Replacements in an antibody Fv against a CPXCG motif protein

The starting design was an antibody Fv set against a CPXCG motif-containing cysteine-rich protein from Gammaproteobacteria. All structures and changes in binding were computed, not measured.

Target sequence: MTAQGLQESSVYCPYCGESISVLLNPEDVGLDYIEDCQVCCRPIEFRLREQAGGWLEAEVRSDVE

Starting design: VH: EVQLQQSGPELVKPGASVKMSCKASGYTFTDDFMHWVKQKPGQGLEWIGFIDPETDYTKYNEKFKGKATLTSDKSSSTAYMELSSLTSKDSAVYYCARDNFGKGALLYWGQGTTLTVSS VL: DVLMTQTPLSLPVSLGDQASISCRSSQSNLSSNGNNLFEWYLQKPGQSPKLLIYKISKRDSGVPDRFSGSGSGTDFTLKISRVEAEDLGVYYCFQPGTRPNTFGGGTKLEIK

The predicted pose of the binder on its target:
């Protein structure tokens, strides 16, 4: 976790399968957004859920689905 | 088939509260967020906020903080909105709408609940 | 708040005409990562709104191909190539990318 409340997490890229590190912002819960994979540069779609205790969980999908 | 069945029309007096419901069927209730939208007679649409039924997380349009309270019940697959301290300005049709992650859009809408606030 | 300005407010047409509805947002970059999320809804008389277009230009399932969405930056357009009676109603643009999410004021498509 960072000092600004951003949370570091890992997801698997739905295109290339690489585990990538992402920063999750609690203010983005409810704003579906796109962020490119750091490895394959393909656009990953994100949805955030805020869990009990304030932890963020990211759901990801490809834009070709 | 996805359906959102909203509770029936409400006629209430100023100062009261009302709690309306949105019963979901045809999908896993906790998979997607439930949004609420206001439409005053002869006017446009206004976004109120959403609830995540999985976690009970809520987010509100600042205009509706203190006015609207969103809750849900997993066991009955039902989302609720309570409106407090009612005035005539709260008279409107209120919709629930389920979003869809893949489209990023309000894909399924309830039929609306008409609220009339009258002395 | 992102202000969504639709023009015209009322659009009288004859059946078979082309119709064009404009929506202008008060700021560009309607998502946190520079992607424009932008939608069009139709509300027919006595009905709930229904999704037509999402992600600027993608038609929802079952939406006829006479509907097309386009735009970038702050300027977005919905076109109907040949208006049919079932297309009559109020069209709303919507941005889900910036909080609070906001609708346009609506454009009523009606028969001359």
């Amino acid at each position: 976790m960072t000092a600004q409340g951003l949370q570091e997490s890992s997801v698997y890229c739905p295109y290339c399968g690489e585990s990538i590190s992402v920063l999750l912002n609690p203010e983005d819960v409810g704003l579906d957004y796109i962020e490119d994979c750091q490895v394959c540069c393909r656009p990953i779609e994100f949805r955030l859920r805020e869990q009990a205790g304030g932890w963020l969980e990211a759901e990801v999908r490809s834009d070709v689905e | 088939e996805v359906q959102l069945q909203q509770s029936g029309p409400e006629l209430v007096k100023p100062g009261a509260s009302v709690k309306m419901s949105c019963k979901a069927s045809g999908y896993t209730f906790t998979d997607d967020f439930m949004h609420w939208v206001k439409q005053k007679p002869g006017q446009g649409l206004e976004w109120i906020g959403f609830i995540d039924p999985e976690t009970d997380y809520t987010k509100y349009n600042e205009k509706f903080k203190g006015k609207a309270t969103l809750t849900s019940d997993k066991s009955s697959s039902t989302a609720y909105m309570e409106l407090s301290s009612l005035t005539s300005k709260d008279s409107a049709v209120y919709y629930c709408a389920r979003d869809n992650f893949g489209k990023g859009a309000l894909l399924y809408w309830g039929q609306g609940t008409t609220l009339t606030v009258s002395s | 708040d992102v202000l969504m300005t639709q023009t015209p407010l009322s659009l009288p047409v004859s059946l078979g005409d082309q119709a064009s509805i404009s929506c202008r947002s008060s700021q560009s970059n309607l998502s946190s990562n520079g992607n424009n999320l932008f939608e069009w809804y139709l509300q027919k008389p006595g009905q709930s709104p229904k999704l037509l277009i999402y992600k600027i230009s993608k038609r929802d399932s079952g939406v006829p191909d006479r509907f097309s969405g386009s735009g970038s930056g702050t300027d977005f357009t919905l076109k109907i190539s040949r208006v049919e009676a079932e297309d009559l109603g109020v069209y709303y643009c919507f941005q889900p990318g910036t909080r609070p999410n906001t609708f346009g004021g609506g454009t009523k498509l009606e028969i001359k």

Binder residues carry H: (heavy) or L: (light), target residues have no prefix, and numbering is sequential along each chain.

The Fv sat across the target's strands and its Val29 to Asp32 loop. Arg47 formed salt bridges with H:Asp32 and H:Asp99, Arg49 formed one with H:Asp52, and H:Phe33 lay against both arginines. H:Phe101 rested on the strands, while H:Phe50 and H:Tyr57 met Val29. From the light chain, L:Asn33 reached Tyr33 and Ile34, L:Lys55 paired with Glu45, and L:Arg99 lay along the loop.

H:Phe50→Tyr was likely detrimental to binding relative to the starting design. This CDR-H2 ring had rested against Val29 and Gly30. Tyrosine kept the Gly30 contact but exchanged packing on Val29 for a hydrogen bond to its backbone, which perhaps did not repay the cost of taking a hydroxyl out of water.

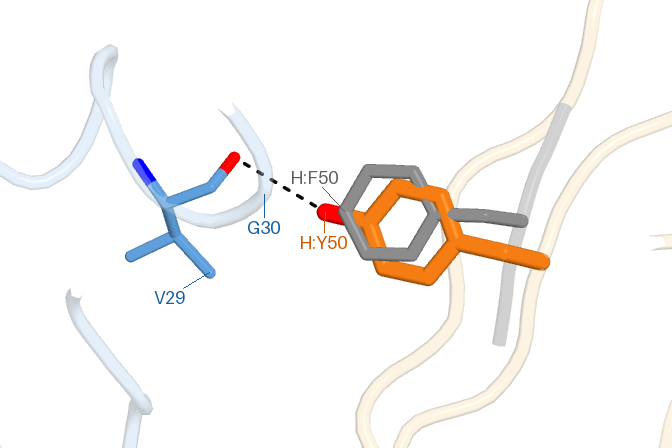
H:Phe50→Tyr beside Val29 and Gly30, with the old side chain gray, the new one orange and target residues blue. Only one of the repeated predictions is pictured each time, with dashes for its possible hydrogen bonds; the text goes by what most predictions agree on, which may be fewer bonds.

With L:Asn33→Val in place, the target was predicted to be engaged about as well as by the running best, still the starting design. The CDR-L1 asparagine had touched Tyr33 and hydrogen-bonded to the Ile34 backbone. Valine made no lasting contact, suggesting that those interactions contributed little net benefit.

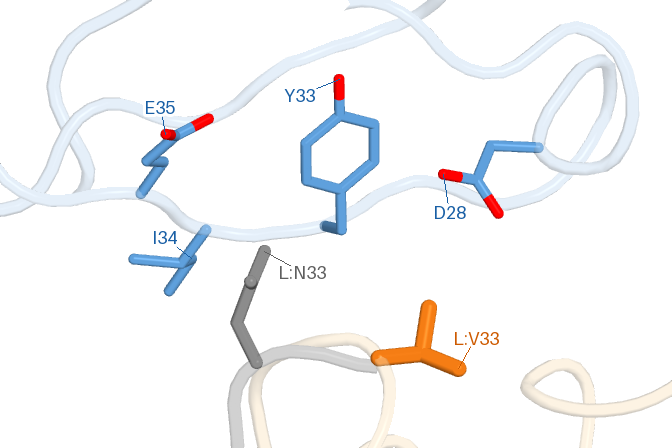
L:Asn33→Val with target Asp28, Tyr33, Ile34 and Glu35.

Modeling suggested that, upon H:Asp52→Thr + H:Tyr57→Ala, the binder lost much of its affinity. These CDR-H2 replacements removed the charge paired with Arg49 and the ring lying against Val29 and Glu50. The variant could not be placed reliably on the target, and the loss could not be divided between the two.

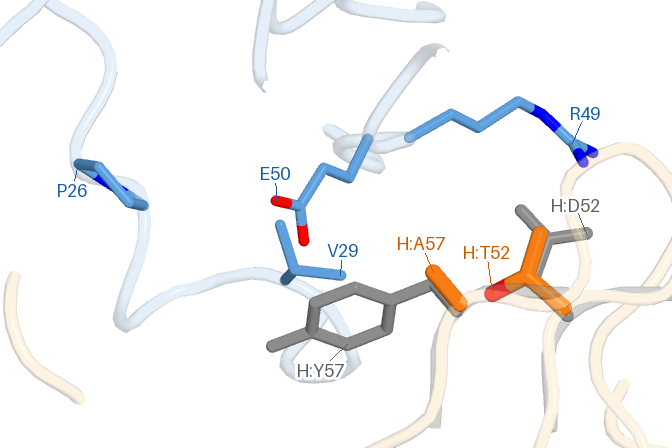
H:Asp52→Thr + H:Tyr57→Ala with target Pro26, Val29, Arg49 and Glu50.

Computed binding strength for the H:Asp31→Tyr variant seemed level with the running best. This CDR-H1 position made a backbone hydrogen bond to Arg49 before and after, which probably explained why so different a side chain was tolerated. The aspartate stayed.

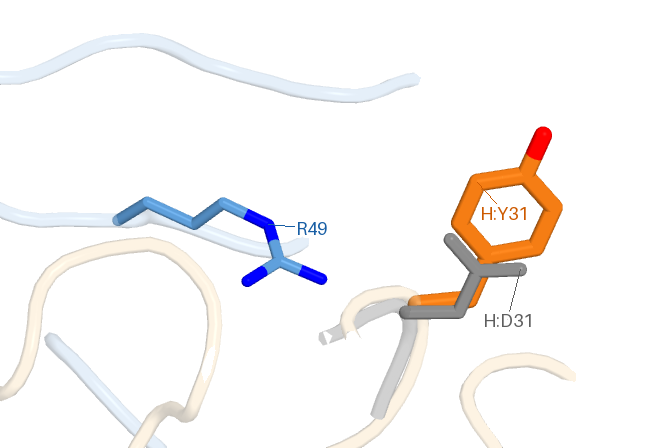
H:Asp31→Tyr beside target Arg49.

Following H:Asp52→Arg, the binder was predicted to bind far more weakly. The replacement put a positive charge where aspartate had paired with Arg49, and no dependable model of the complex emerged. Repulsion and bulk may have contributed, but this and the earlier threonine variant had both given up the same salt bridge.

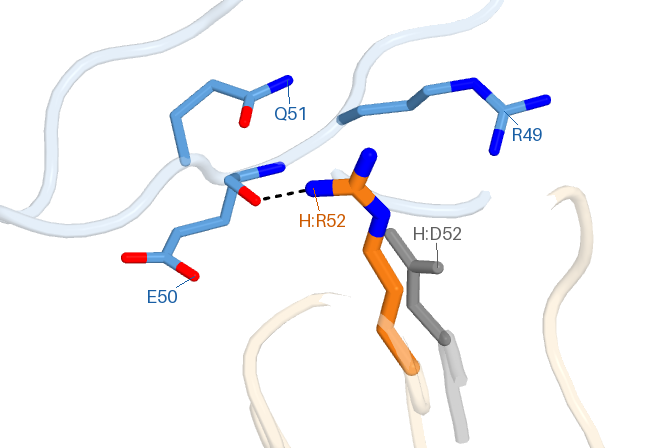
H:Asp52→Arg with target Arg49, Glu50 and Gln51.

H:Gly102→Asp was predicted to be detrimental to binding relative to the running best. The CDR-H3 glycine had only grazed Glu45 and Arg61. Aspartate made a backbone hydrogen bond to Arg61, and further polar contacts appeared, including a salt bridge from L:Lys58 to Asp63. These gains did not explain the loss; the loop may have needed glycine's conformational freedom.

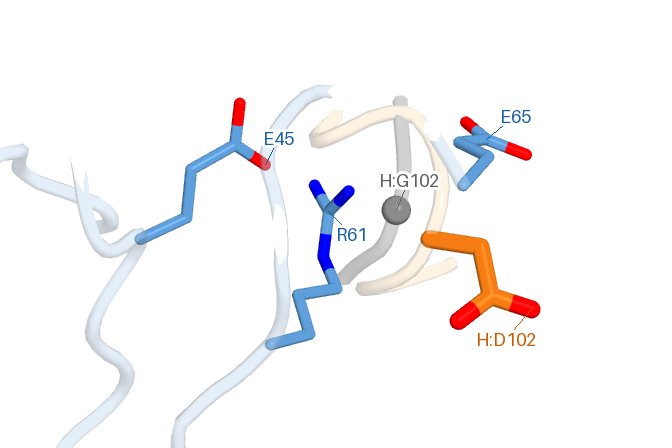
H:Gly102→Asp with target Glu45, Arg61 and Glu65.

With L:Gly34→His in place, the modeled binder engaged the target better than the running best did. Glycine had made no stable contact from CDR-L1, whereas histidine brushed Ile34 and Asp36. Elsewhere H:Phe33 lost touch with Gly30. The added reach may have helped, although such light contact was a thin explanation. This variant became the running best.

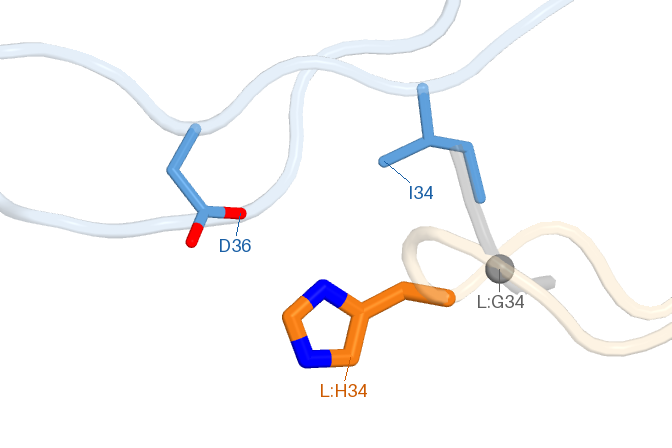
L:Gly34→His near target Ile34 and Asp36, with the old binder laid onto the new pose.

Modeling suggested that, upon L:Asn35→Leu, the binder retained its affinity. Neither side chain held a contact with the target from this CDR-L1 position. H:Phe33 and L:Arg99 picked up contacts with Gly30 to no evident benefit, and the replacement was not carried forward.

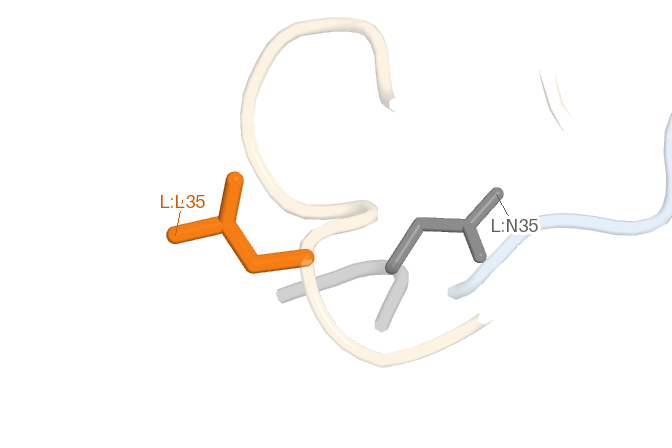
L:Asn35→Leu, with the old binder laid onto the new pose and no target residue near enough to draw.

Predicted binding strength for the H:Phe101→Leu variant was far lower than for the running best. The CDR-H3 ring had covered target Asp32 and the strand segments Glu45 to Arg47 and Glu59 to Arg61. Leucine no longer reached Glu45, Phe46 or Val60, and H:Thr55 lost its packing against Glu50 and Gln51. Hydrophobicity alone apparently could not substitute for a broad, flat ring.

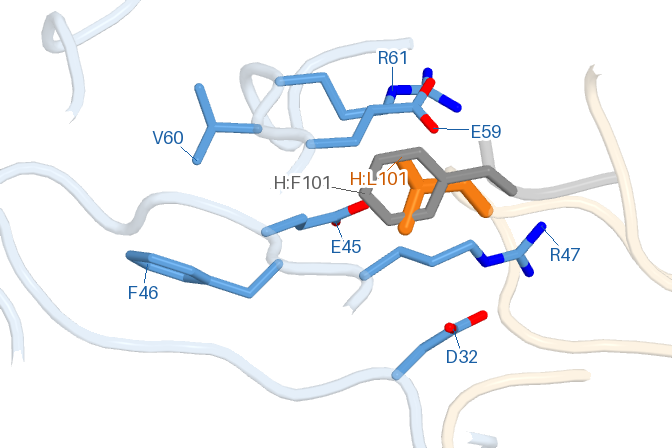
H:Phe101→Leu with target Asp32, Glu45 to Arg47 and Glu59 to Arg61.

Following H:Asp32→Gln + H:Glu54→Arg, the binder was expected to bind more strongly. In CDR-H1, a salt bridge to Arg47 became a hydrogen bond. In CDR-H2, a glutamate that had scarcely reached Arg49 became an arginine lying against it, despite the like charge. Arginines can stack their flat ends, which may have offset the repulsion, but neither replacement was tested alone. Both entered the running best.

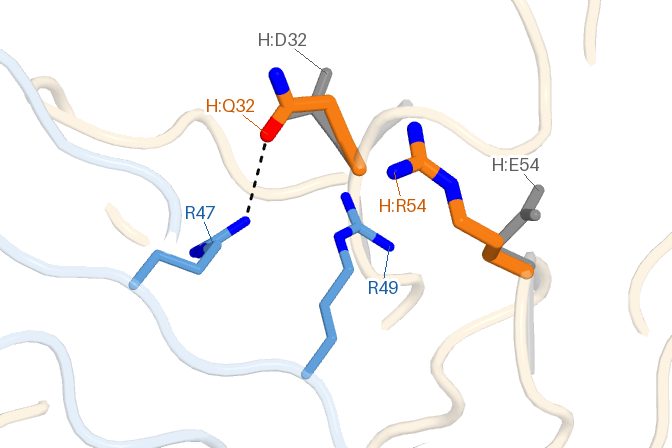
H:Asp32→Gln + H:Glu54→Arg beside target Arg47 and Arg49.

H:Phe101→Asn was predicted to be severely detrimental relative to the running best. Of the ring's broad footprint, asparagine kept only Arg47 and Arg61. H:Thr30 lost its backbone hydrogen bond to Arg49, and a new salt bridge from H:Arg54 to Glu59 did not compensate. As with leucine, reduced coverage of the strands was the probable cause.

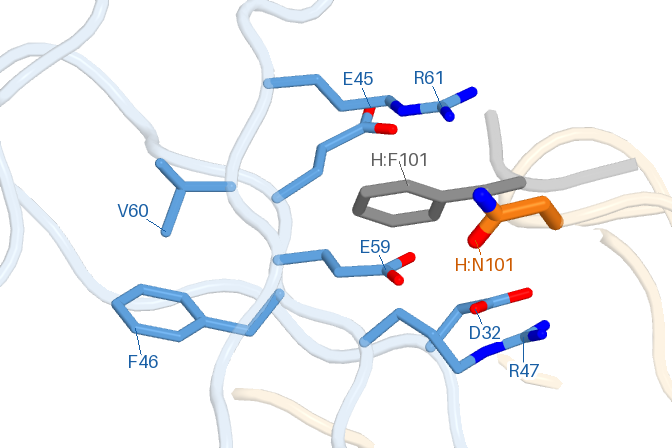
H:Phe101→Asn with target Asp32, Glu45 to Arg47 and Glu59 to Arg61.

With L:Pro100→Gly in place, the target was engaged better in the model than by the running best. Neither residue made steady target contact from CDR-L3, but the surroundings shifted. L:His34 gained a hydrogen bond to Asp28, and L:Leu37 and L:Thr98 settled against Leu31 as L:Arg99 left it. Removing proline's constraint may have let the light chain fit better around that leucine. The glycine was carried forward.

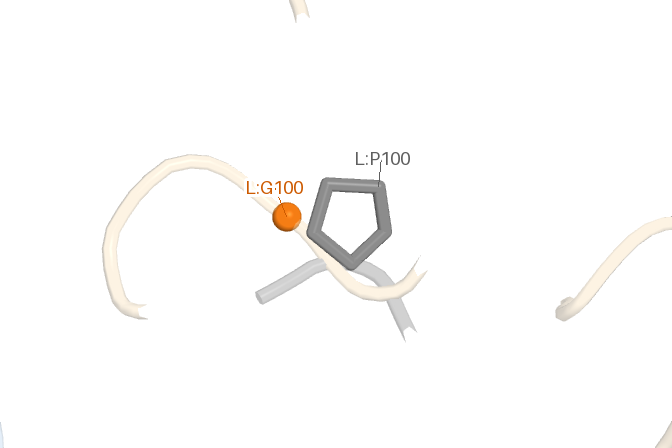
L:Pro100→Gly, with no target residue near enough to draw.

Modeling suggested that, upon L:Pro96→Ser, the binder kept about the same affinity. Both residues only skimmed Leu31 from CDR-L3. L:His34 let go of Asp28 and Leu31, while L:Ser32 bonded to Asp28 and L:Asn35 reached target Asp32 and Tyr33. The exchanges seemed to cancel, and the proline stayed.

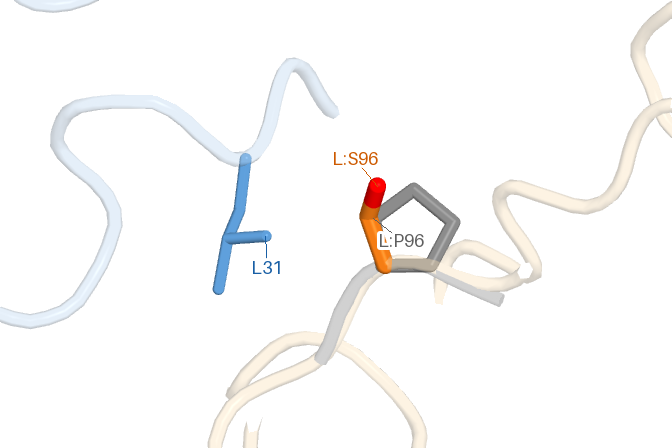
L:Pro96→Ser beside target Leu31.

Computed binding strength for the H:Lys59→Val variant seemed lower than for the running best. The CDR-H2 lysine had lightly touched Glu27 and Val29, and valine made no stable contact. So faint a contact explained little, though a positive charge near this acidic stretch could have helped at a distance.

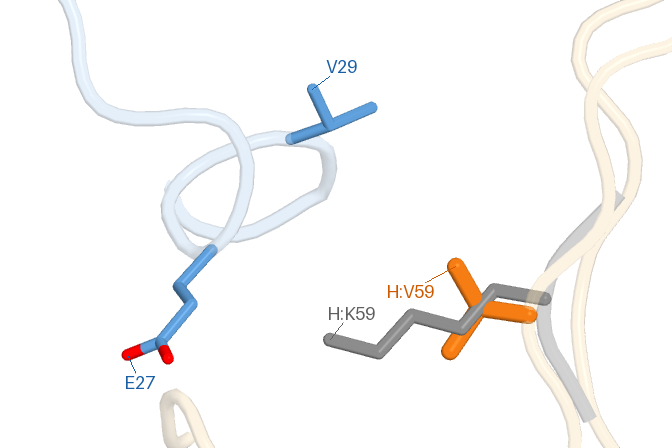
H:Lys59→Val with target Glu27 and Val29.

Following H:Phe33→Lys, the modeled binder bound far more weakly. The CDR-H1 ring had lain against Gly30, Arg47 and Arg49. Lysine hydrogen-bonded to the Gly30 backbone but brought a positive charge close to Arg47, while H:Thr30 lost its bond to Arg49 and H:Phe50 its contact with Val29. Lost packing and repulsion plausibly acted together.

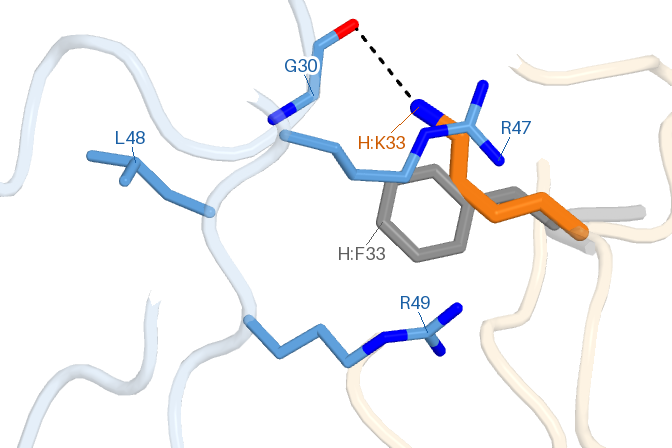
H:Phe33→Lys with target Gly30, Arg47, Leu48 and Arg49.

H:Phe101→Leu + L:Leu37→Asn was predicted to be strongly detrimental relative to the running best. H:Leu101 again missed Glu45, Phe46 and Val60. In CDR-L1, position 37 exchanged packing against Leu31 for a hydrogen bond to the target's Asp32 backbone, and L:His34 lost Asp28 and Leu31. The heavy-chain replacement had earlier caused a large drop by itself, so the effect of L:Asn37 remained unresolved.

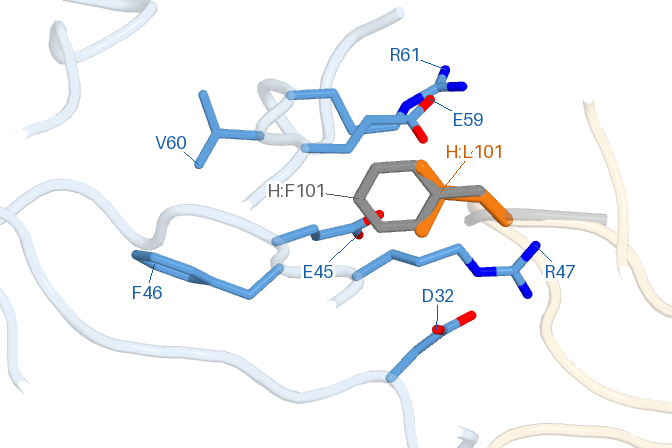
H:Phe101→Leu with target Asp32, Glu45 to Arg47 and Glu59 to Arg61.

The best design overall carried H:Asp32→Gln + H:Glu54→Arg + L:Gly34→His + L:Pro100→Gly. It was predicted to bind far better than the starting design, and its interface was modeled with confidence.

Final design: VH: EVQLQQSGPELVKPGASVKMSCKASGYTFTDQFMHWVKQKPGQGLEWIGFIDPRTDYTKYNEKFKGKATLTSDKSSSTAYMELSSLTSKDSAVYYCARDNFGKGALLYWGQGTTLTVSS VL: DVLMTQTPLSLPVSLGDQASISCRSSQSNLSSNHNNLFEWYLQKPGQSPKLLIYKISKRDSGVPDRFSGSGSGTDFTLKISRVEAEDLGVYYCFQPGTRGNTFGGGTKLEIK

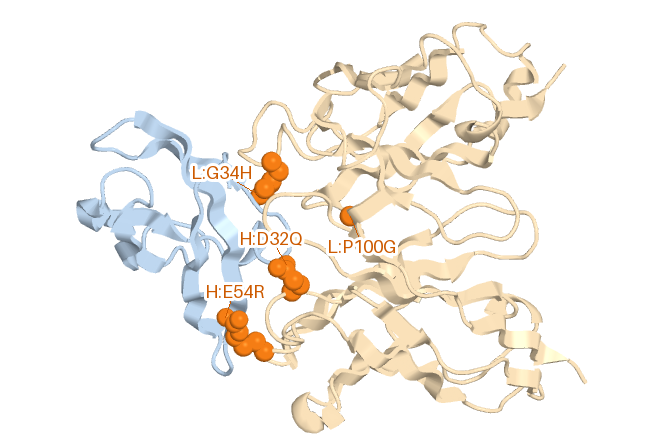
The whole final complex, with the target pale blue, the binder pale orange and side chains that differ from the start as orange spheres.

Against this target, the predictions favored aromatic rings over the strands and their arginines, above all H:Phe101 and H:Phe33, together with an acid at H:52 facing Arg49. They preferred phenylalanine to tyrosine at H:50, lysine to valine at H:59, and glycine to aspartate at H:102. Not every acid near an arginine was needed: H:Gln32 and H:Arg54 were favored as a pair, with H:Asp99 still bridging to Arg47. On the light chain, they favored histidine at L:34 and glycine at L:100, apparently for a closer fit around Asp28 and Leu31, while H:31, L:33, L:35 and L:96 tolerated the replacements tried. They argued most strongly against a smaller, non-aromatic side chain at H:101 and a positive charge at H:33 or H:52, and gave no support to trading established packing for a hydrogen bond.